Side-chain chemistry of a minibinder for an Aquimarina helix-turn-helix protein

This site asks a binder to cover nonpolar side chains while accommodating the charged ones beside them. The target, a helix-turn-helix type 11 domain-containing protein from Aquimarina, presents isoleucines and leucines on helices and phenylalanines on a loop, along with lysine, arginine and acidic residues.

Target sequence: MGIIIKHIKTIERIDQLTRLQATGSPEQLASRLGISKTKLYRIIDLMKELNAPICYDVAIQSYIYVEEVGFKFGFYSKEQNSNTRSHLASVL

The starting design is a minibinder of 63 residues in three helices: STPEEEEEDSLLTLKELRSLILSVLAEMNALPGPTGEDFMRAVERIRRRADRIVEEKRRRRAQ

The predicted pose of the binder on its target:
């Protein structure tokens, strides 16, 4: 229960900050999340396994998405359907 | 995180975590208008699968 929920919640928080281009550096983001940088990189890698097009932009010091995506129980291309809203934030 | 959660995290590969999370998401996407109660039921069902994976890996390390 705990680890799966915690990963989902952490991914959602990273997603929200990434959309705002407001994560900060990896060090700042890890500190904000209360985790080590090593754990942060593991979670970023997990997001990439879940098809998030996430990348760190040094110029703005934020993670960004390199293509437009939506987050709804996973990542999807917004090109298909914009009517669907993510439920994850409301259920967590 | 608790020390137990940290050990569980270290025992699960990224591919295993991906599979477990996708299983939760698949259950939610199969429902018309899923609720938080539906989410917690899905998480509990998948948690039992995760526990079996971790327990087997703990057993192998204890040999």
């Amino acid at each position: 229960m705990g680890i799966i929920i915690k990963h989902i919640k952490t991914i959602e928080r990273i997603d929200q900050l990434t959309r705002l281009q407001a994560t900060g550096s990896p060090e700042q983001l890890a500190s904000r999340l209360g985790i080590s940088k090593t754990k942060l990189y593991r979670i970023i890698d997990l997001m990439k396994e879940l098809n998030a097009p996430i990348c760190y932009d040094v110029a703005i010091q934020s993670y960004i998405y390199v293509e437009e995506v939506g987050f709804k129980f996973g990542f999807y291309s917004k090109e298909q359907n914009s009517n669907t809203r993510s439920h994850l934030a409301s259920v967590l | 995180s608790t020390p137990e959660e940290e050990e569980e995290d270290s025992l699960l590969t990224l591919k295993e975590l991906r599979s477990l999370i996708l299983s939760v998401l698949a259950e939610m996407n199969a429902l018309p208008g899923p609720t938080g109660e539906d989410f917690m039921r899905a998480v509990e069902r998948i948690r039992r699968r995760a526990d079996r994976i971790v327990e087997e890996k703990r057993r192998r390390r204890a040999q």

All structures and binding effects described here are model predictions, and experiments might show something different. Each variant makes one substitution in the template, meaning the best binder so far.

1. The first variant has isoleucine in place of Leu12, a binder loop residue whose backbone hydrogen-bonds to target Arg42. The substitution is computed to be strongly unfavorable. No reliable bound arrangement emerges, but branching next to the backbone may disfavor the loop shape that this bond requires.

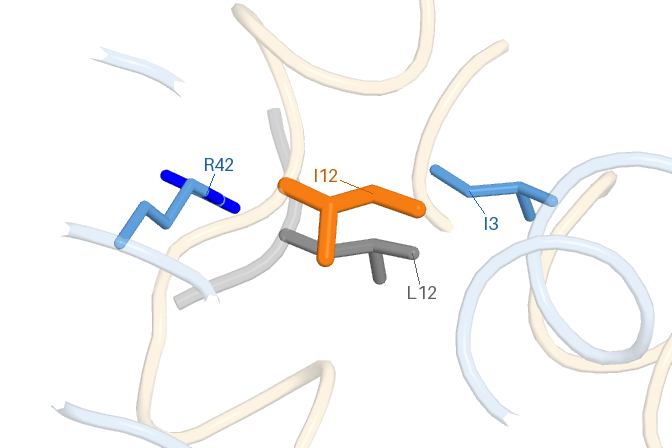
Isoleucine in place of binder Leu12 near target Ile3 and Arg42, with the old side chain gray, the new one orange and target residues blue. Each close-up shows one of several predicted models, with close polar atoms joined by dashes; some don't hold up in repeat predictions, and the text doesn't count them.

2. Glycine goes in place of Glu5 in the binder's first helix, where the glutamate lies against target Lys6 and forms a salt bridge with it. This is expected to hurt badly, and the binder's placement becomes uncertain. Glycine removes the charge and tends to loosen helices, either of which could contribute.

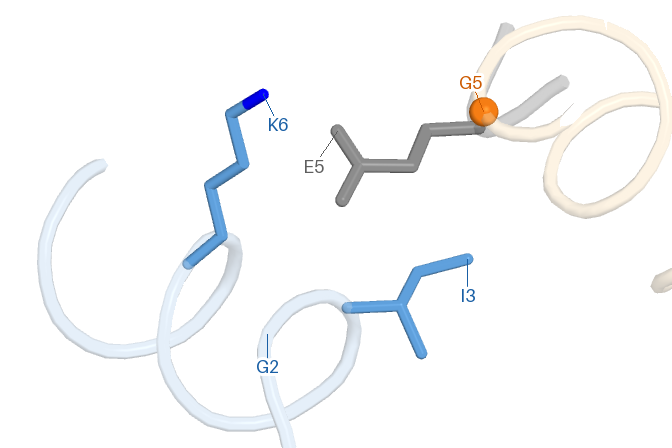
Glycine in place of binder Glu5, with target Gly2, Ile3 and Lys6.

3. Leucine in place of Glu5 offers target Lys6 a nonpolar neighbor instead of a salt-bridge partner. The change is computed to be unfavorable, though less so than glycine, and again gives no dependable complex. Since leucine suits helices, the two variants together suggest that the negative charge itself matters.

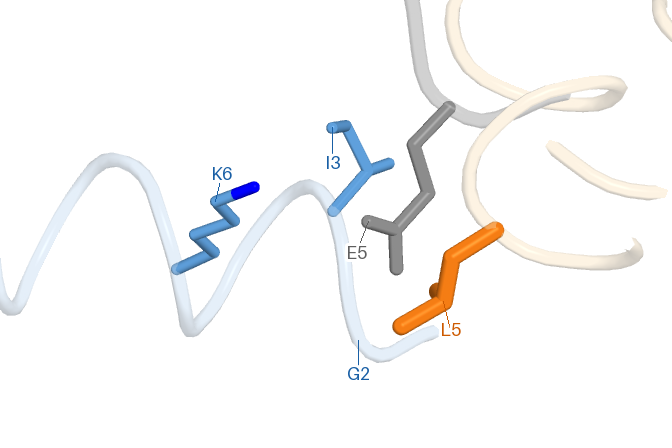
Leucine in place of binder Glu5, with target Gly2, Ile3 and Lys6.

4. In the binder's third helix, serine stands in place of Val43, which rests against target Ile5. The substitution is expected to help greatly, and this variant becomes the template. Serine still touches Ile5, while binder Leu17 gains contact with target His7 and binder Phe39 loses target Val91. A smaller side chain may let the helices settle differently, though these contacts do not clearly explain so large a gain.

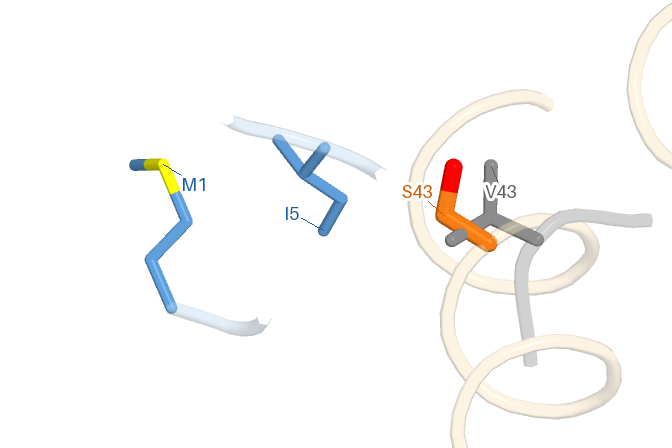
Serine in place of binder Val43, beside target Met1 and Ile5.

5. Phenylalanine in place of Leu17 enlarges a residue of the binder's second helix that meets target His7 and Leu46. The result is computed to be highly unfavorable. With no trustworthy bound structure, the reason is a guess: the rigid ring may not fit the space that leucine fills.

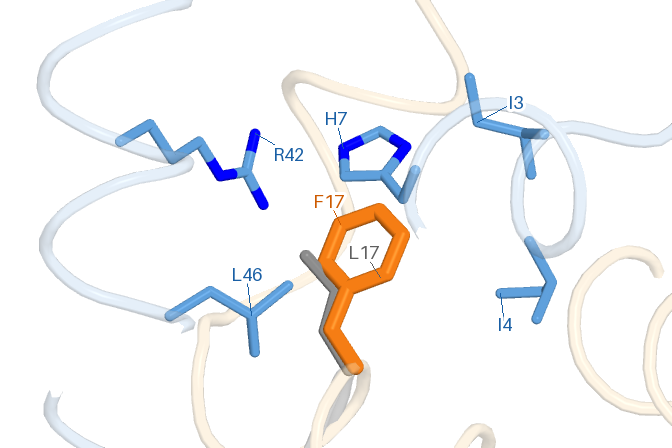
Phenylalanine in place of binder Leu17, among target Ile3, Ile4, His7, Arg42 and Leu46.

6. Farther along that helix, tyrosine goes in place of Met28, which only grazes target Phe75 in the template. This is expected to hurt. Tyrosine finds no lasting partner on the target, perhaps because its ring adapts less readily than flexible methionine.

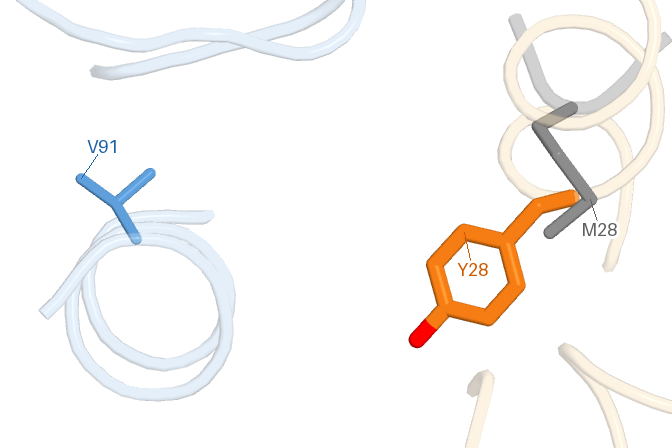
Tyrosine in place of binder Met28, shown with target Val91.

7. Isoleucine in place of Leu20 changes the branching of a second-helix side chain that leans on target Ile4. It is computed to be very unfavorable, and the binder cannot be placed with confidence. The two residues are equal in size, so shape or isoleucine's weaker preference for helices is the likely cause.

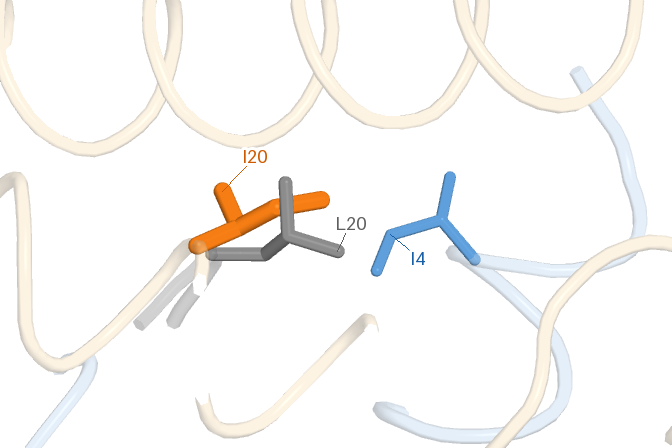
Isoleucine in place of binder Leu20, next to target Ile4.

8. This variant carries glutamate in place of Leu14, which sits early in the second helix against target Arg42, Asp45 and Leu46. The substitution is expected to hurt severely. No credible complex results; burying a carboxylate near the target's Leu46 and acidic Asp45 probably costs more than pairing with its Arg42 could return.

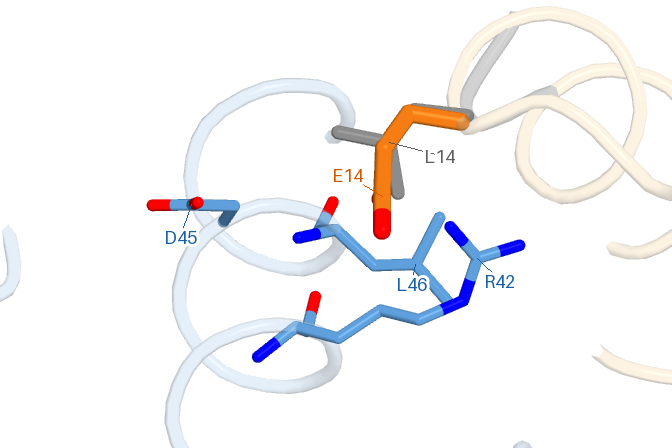
Glutamate in place of binder Leu14, overlaid on the template's pose with target Arg42, Asp45 and Leu46.

9. Alanine in place of Leu14 presents just a methyl group to the same three target residues. It too is computed to be strongly unfavorable, leaving the binding geometry unresolved. Charge alone therefore cannot explain both variants, and their shared problem is probably the loss of leucine's nonpolar bulk.

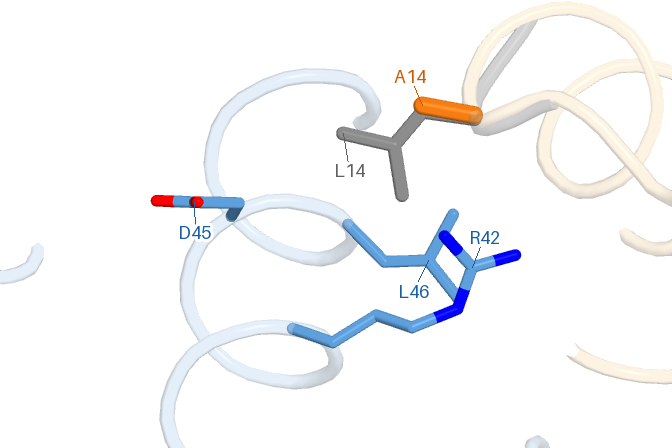
Alanine in place of binder Leu14, overlaid on the template's pose with target Arg42, Asp45 and Leu46.

10. Late in the second helix, glutamate goes in place of Asn29, which brushes target Gly74 and Phe75. The effect is computed to be about neutral, so the template keeps asparagine. Glutamate still skims Phe75. Binder Asp9 gains contact with target Ile3 as binder Glu5 loses it, and binder Phe39 regains target Val91. The position seems peripheral enough to tolerate a charge.

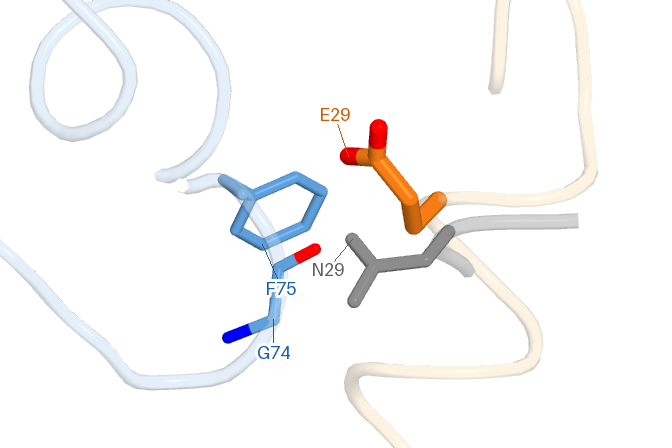
Glutamate in place of binder Asn29, near target Gly74 and Phe75.

11. Isoleucine in place of Phe39 removes a third-helix ring that contacts target Ile8 and Leu92. The exchange is expected to hurt. Isoleucine touches target Val91 and Leu92 but misses Ile8; binder Met40 also loses target Ile5, while binder Met28 picks up target Leu88. The ring's longer reach plausibly spans this nonpolar patch better.

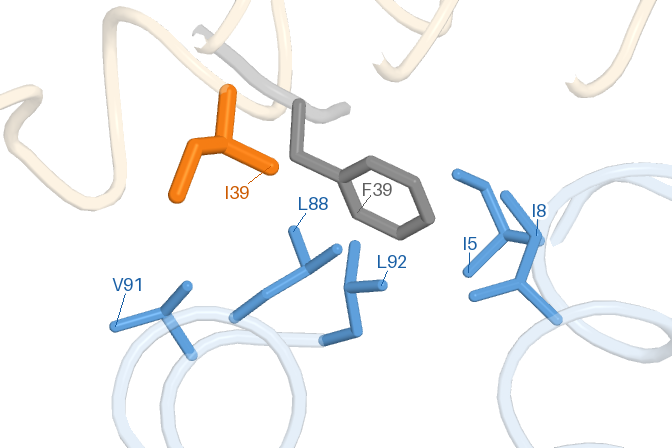
Isoleucine in place of binder Phe39, among target Ile5, Ile8, Leu88, Val91 and Leu92.

12. Glutamate in place of Asp9 lengthens a first-helix side chain by one carbon. The aspartate hydrogen-bonds to target His7, forms salt bridges with target Lys39 and Arg42, and also meets Arg42 through packing and a backbone hydrogen bond. The longer acid is computed to be highly unfavorable. It keeps both hydrogen bonds and the Lys39 bridge and lies against target Ile3, His7 and Lys39, but loses the salt bridge and packing with Arg42. Binder Glu5 also loses target Ile3. Engaging the arginine apparently depends on exactly where the charge sits.

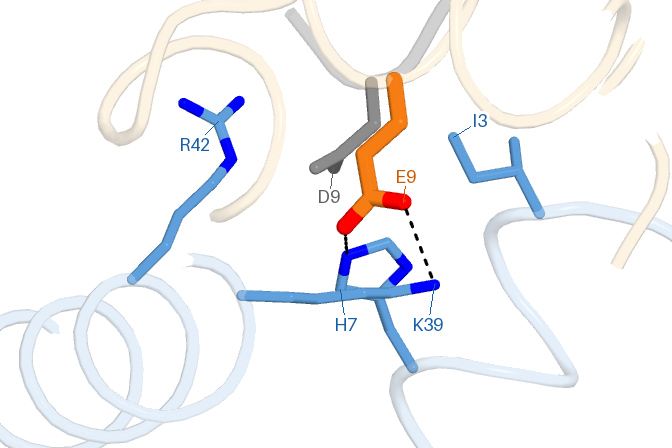
Glutamate in place of binder Asp9, with target Ile3, His7, Lys39 and Arg42.

13. Glycine in place of Asp9 removes the side chain that links target His7, Lys39 and Arg42. This is expected to hurt greatly, and no well-defined complex remains. Together with the glutamate variant, it suggests a need for a short acid, although added backbone flexibility may contribute here.

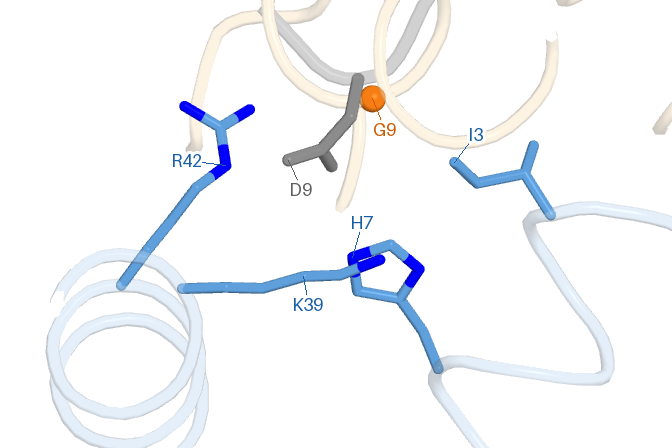
Glycine in place of binder Asp9, with target Ile3, His7, Lys39 and Arg42.

14. In the second helix, alanine stands in place of Arg18, which lies across target Glu49 and Leu50 and hydrogen-bonds to the Glu49 backbone. The substitution is computed to be favorable and joins Ser43 in the template. Alanine touches both residues without the hydrogen bond. A compact, helix-favoring residue may supply that packing without the cost of immobilizing a long side chain.

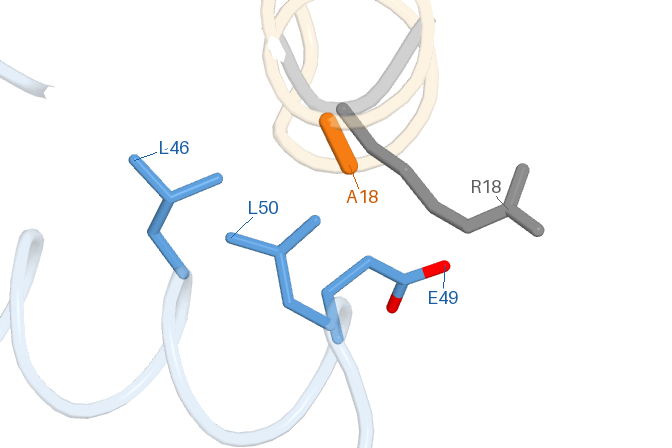
Alanine in place of binder Arg18, near target Leu46, Glu49 and Leu50.

15. Alanine in place of Leu25 shortens a second-helix residue that rests on target Phe73. The change is expected to hurt substantially. The model gives no reliable placement, and a methyl group is probably too short to reach the target's aromatic loop.

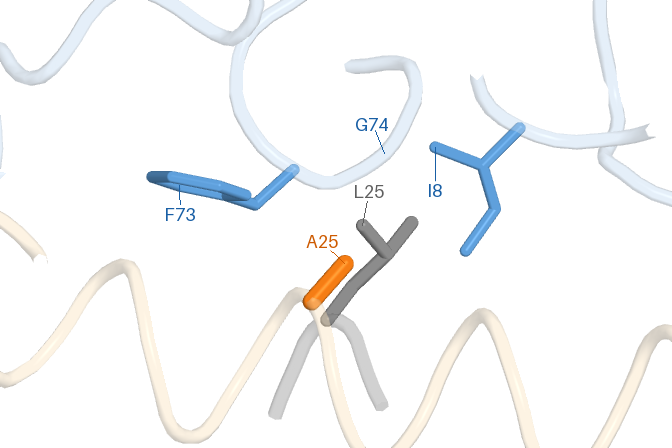
Alanine in place of binder Leu25, overlaid on the template's pose with target Ile8, Phe73 and Gly74.

16. Glutamine goes in place of Arg47, a third-helix residue with no persistent target contact. This is expected to help, and the variant becomes the template. Glutamine nestles against target Gly2 and hydrogen-bonds to the backbone of target Ile3 and Ile4, which also gain contacts with binder Glu8 and Ala50, respectively. A neutral amide likely suits the exposed backbone at the start of this target helix better than a positive charge does.

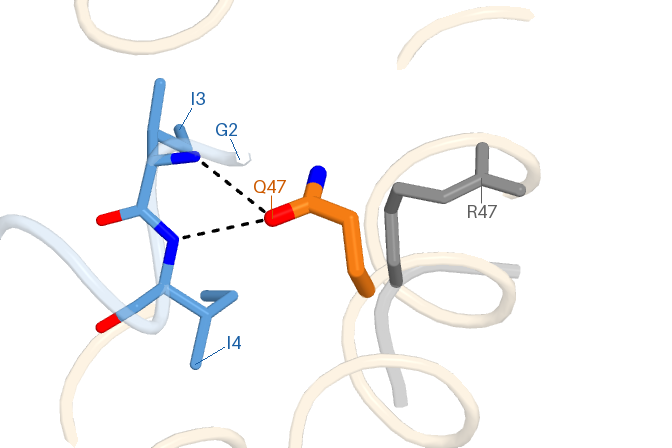
Glutamine in place of binder Arg47, beside target Gly2, Ile3 and Ile4.

17. At the binder's amino terminus, lysine stands in place of Ser1, which has only glancing contact with target Lys6. It is computed to be unfavorable. The lysine skims target Ser36 and Lys39, while binder Met28 and Pro34 gain contact with target Phe73. Repulsion from the target's lysines may outweigh that added packing.

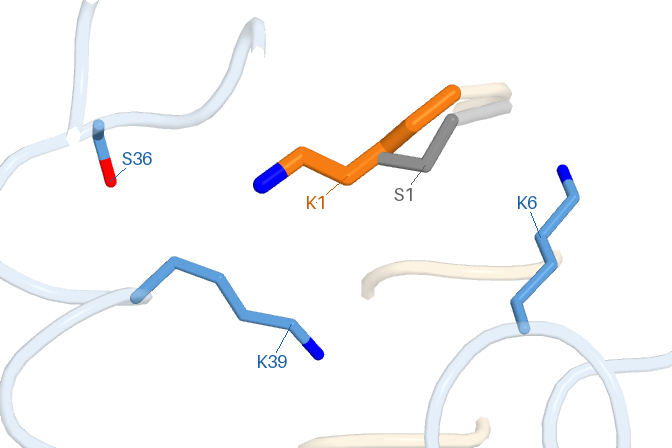
Lysine in place of binder Ser1, with target Lys6, Ser36 and Lys39.

18. Methionine goes in place of Leu25, which in the current template lies against target Phe75. The substitution is expected to make little difference, and leucine stays. Methionine meets target Phe71 and Phe73 instead, and binder Met28 also reaches Phe73. Set beside the alanine variant, this suggests that the loop needs nonpolar bulk but accepts more than one shape.

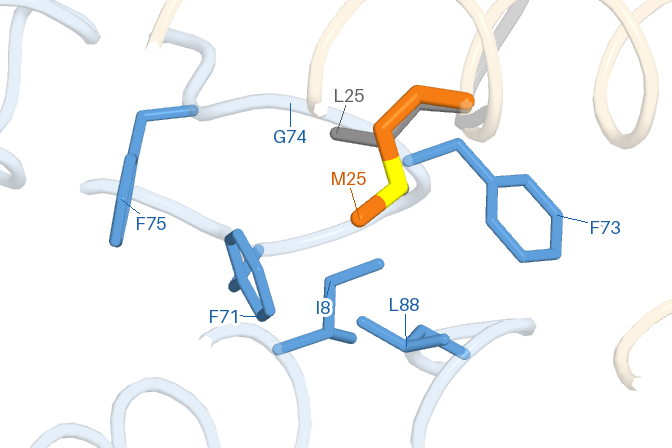
Methionine in place of binder Leu25, among target Ile8, Phe71, Phe73, Gly74, Phe75 and Leu88.

The best design overall is variant 16, with serine in place of Val43, alanine in place of Arg18 and glutamine in place of Arg47. It is computed to be far more favorable than the start, and its interface is predicted with confidence.

Final sequence: STPEEEEEDSLLTLKELASLILSVLAEMNALPGPTGEDFMRASERIQRRADRIVEEKRRRRAQ

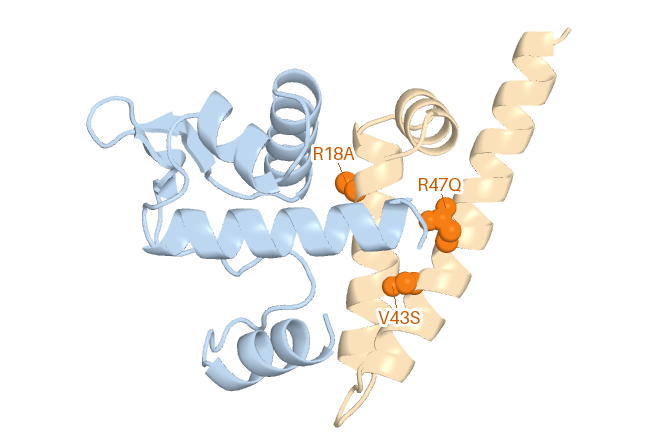
The whole final complex, with the target pale blue, the binder pale orange and side chains that differ from the start as orange spheres.

For this target, the predictions favor a binder with well-placed acids beside a closely fitted nonpolar face. Binder Glu5 pairs with target Lys6, and the short Asp9 engages target His7, Lys39 and Arg42, with the binder's Leu12 backbone also holding that arginine. The nonpolar face does best with leucines at binder positions 14, 17 and 20, leucine or methionine at 25, and phenylalanine at 39. Small residues are favored at binder positions 18 and 43, and at 47 an amide that can reach the target's backbone.

The predictions argue against removing either acid, lengthening binder Asp9, trimming binder Leu14 or Leu25 to alanine, or putting an acid at position 14. They also disfavor isoleucine at binder positions 12, 20 and 39, aromatic rings at 17 and 28, and lysine at the binder's amino terminus.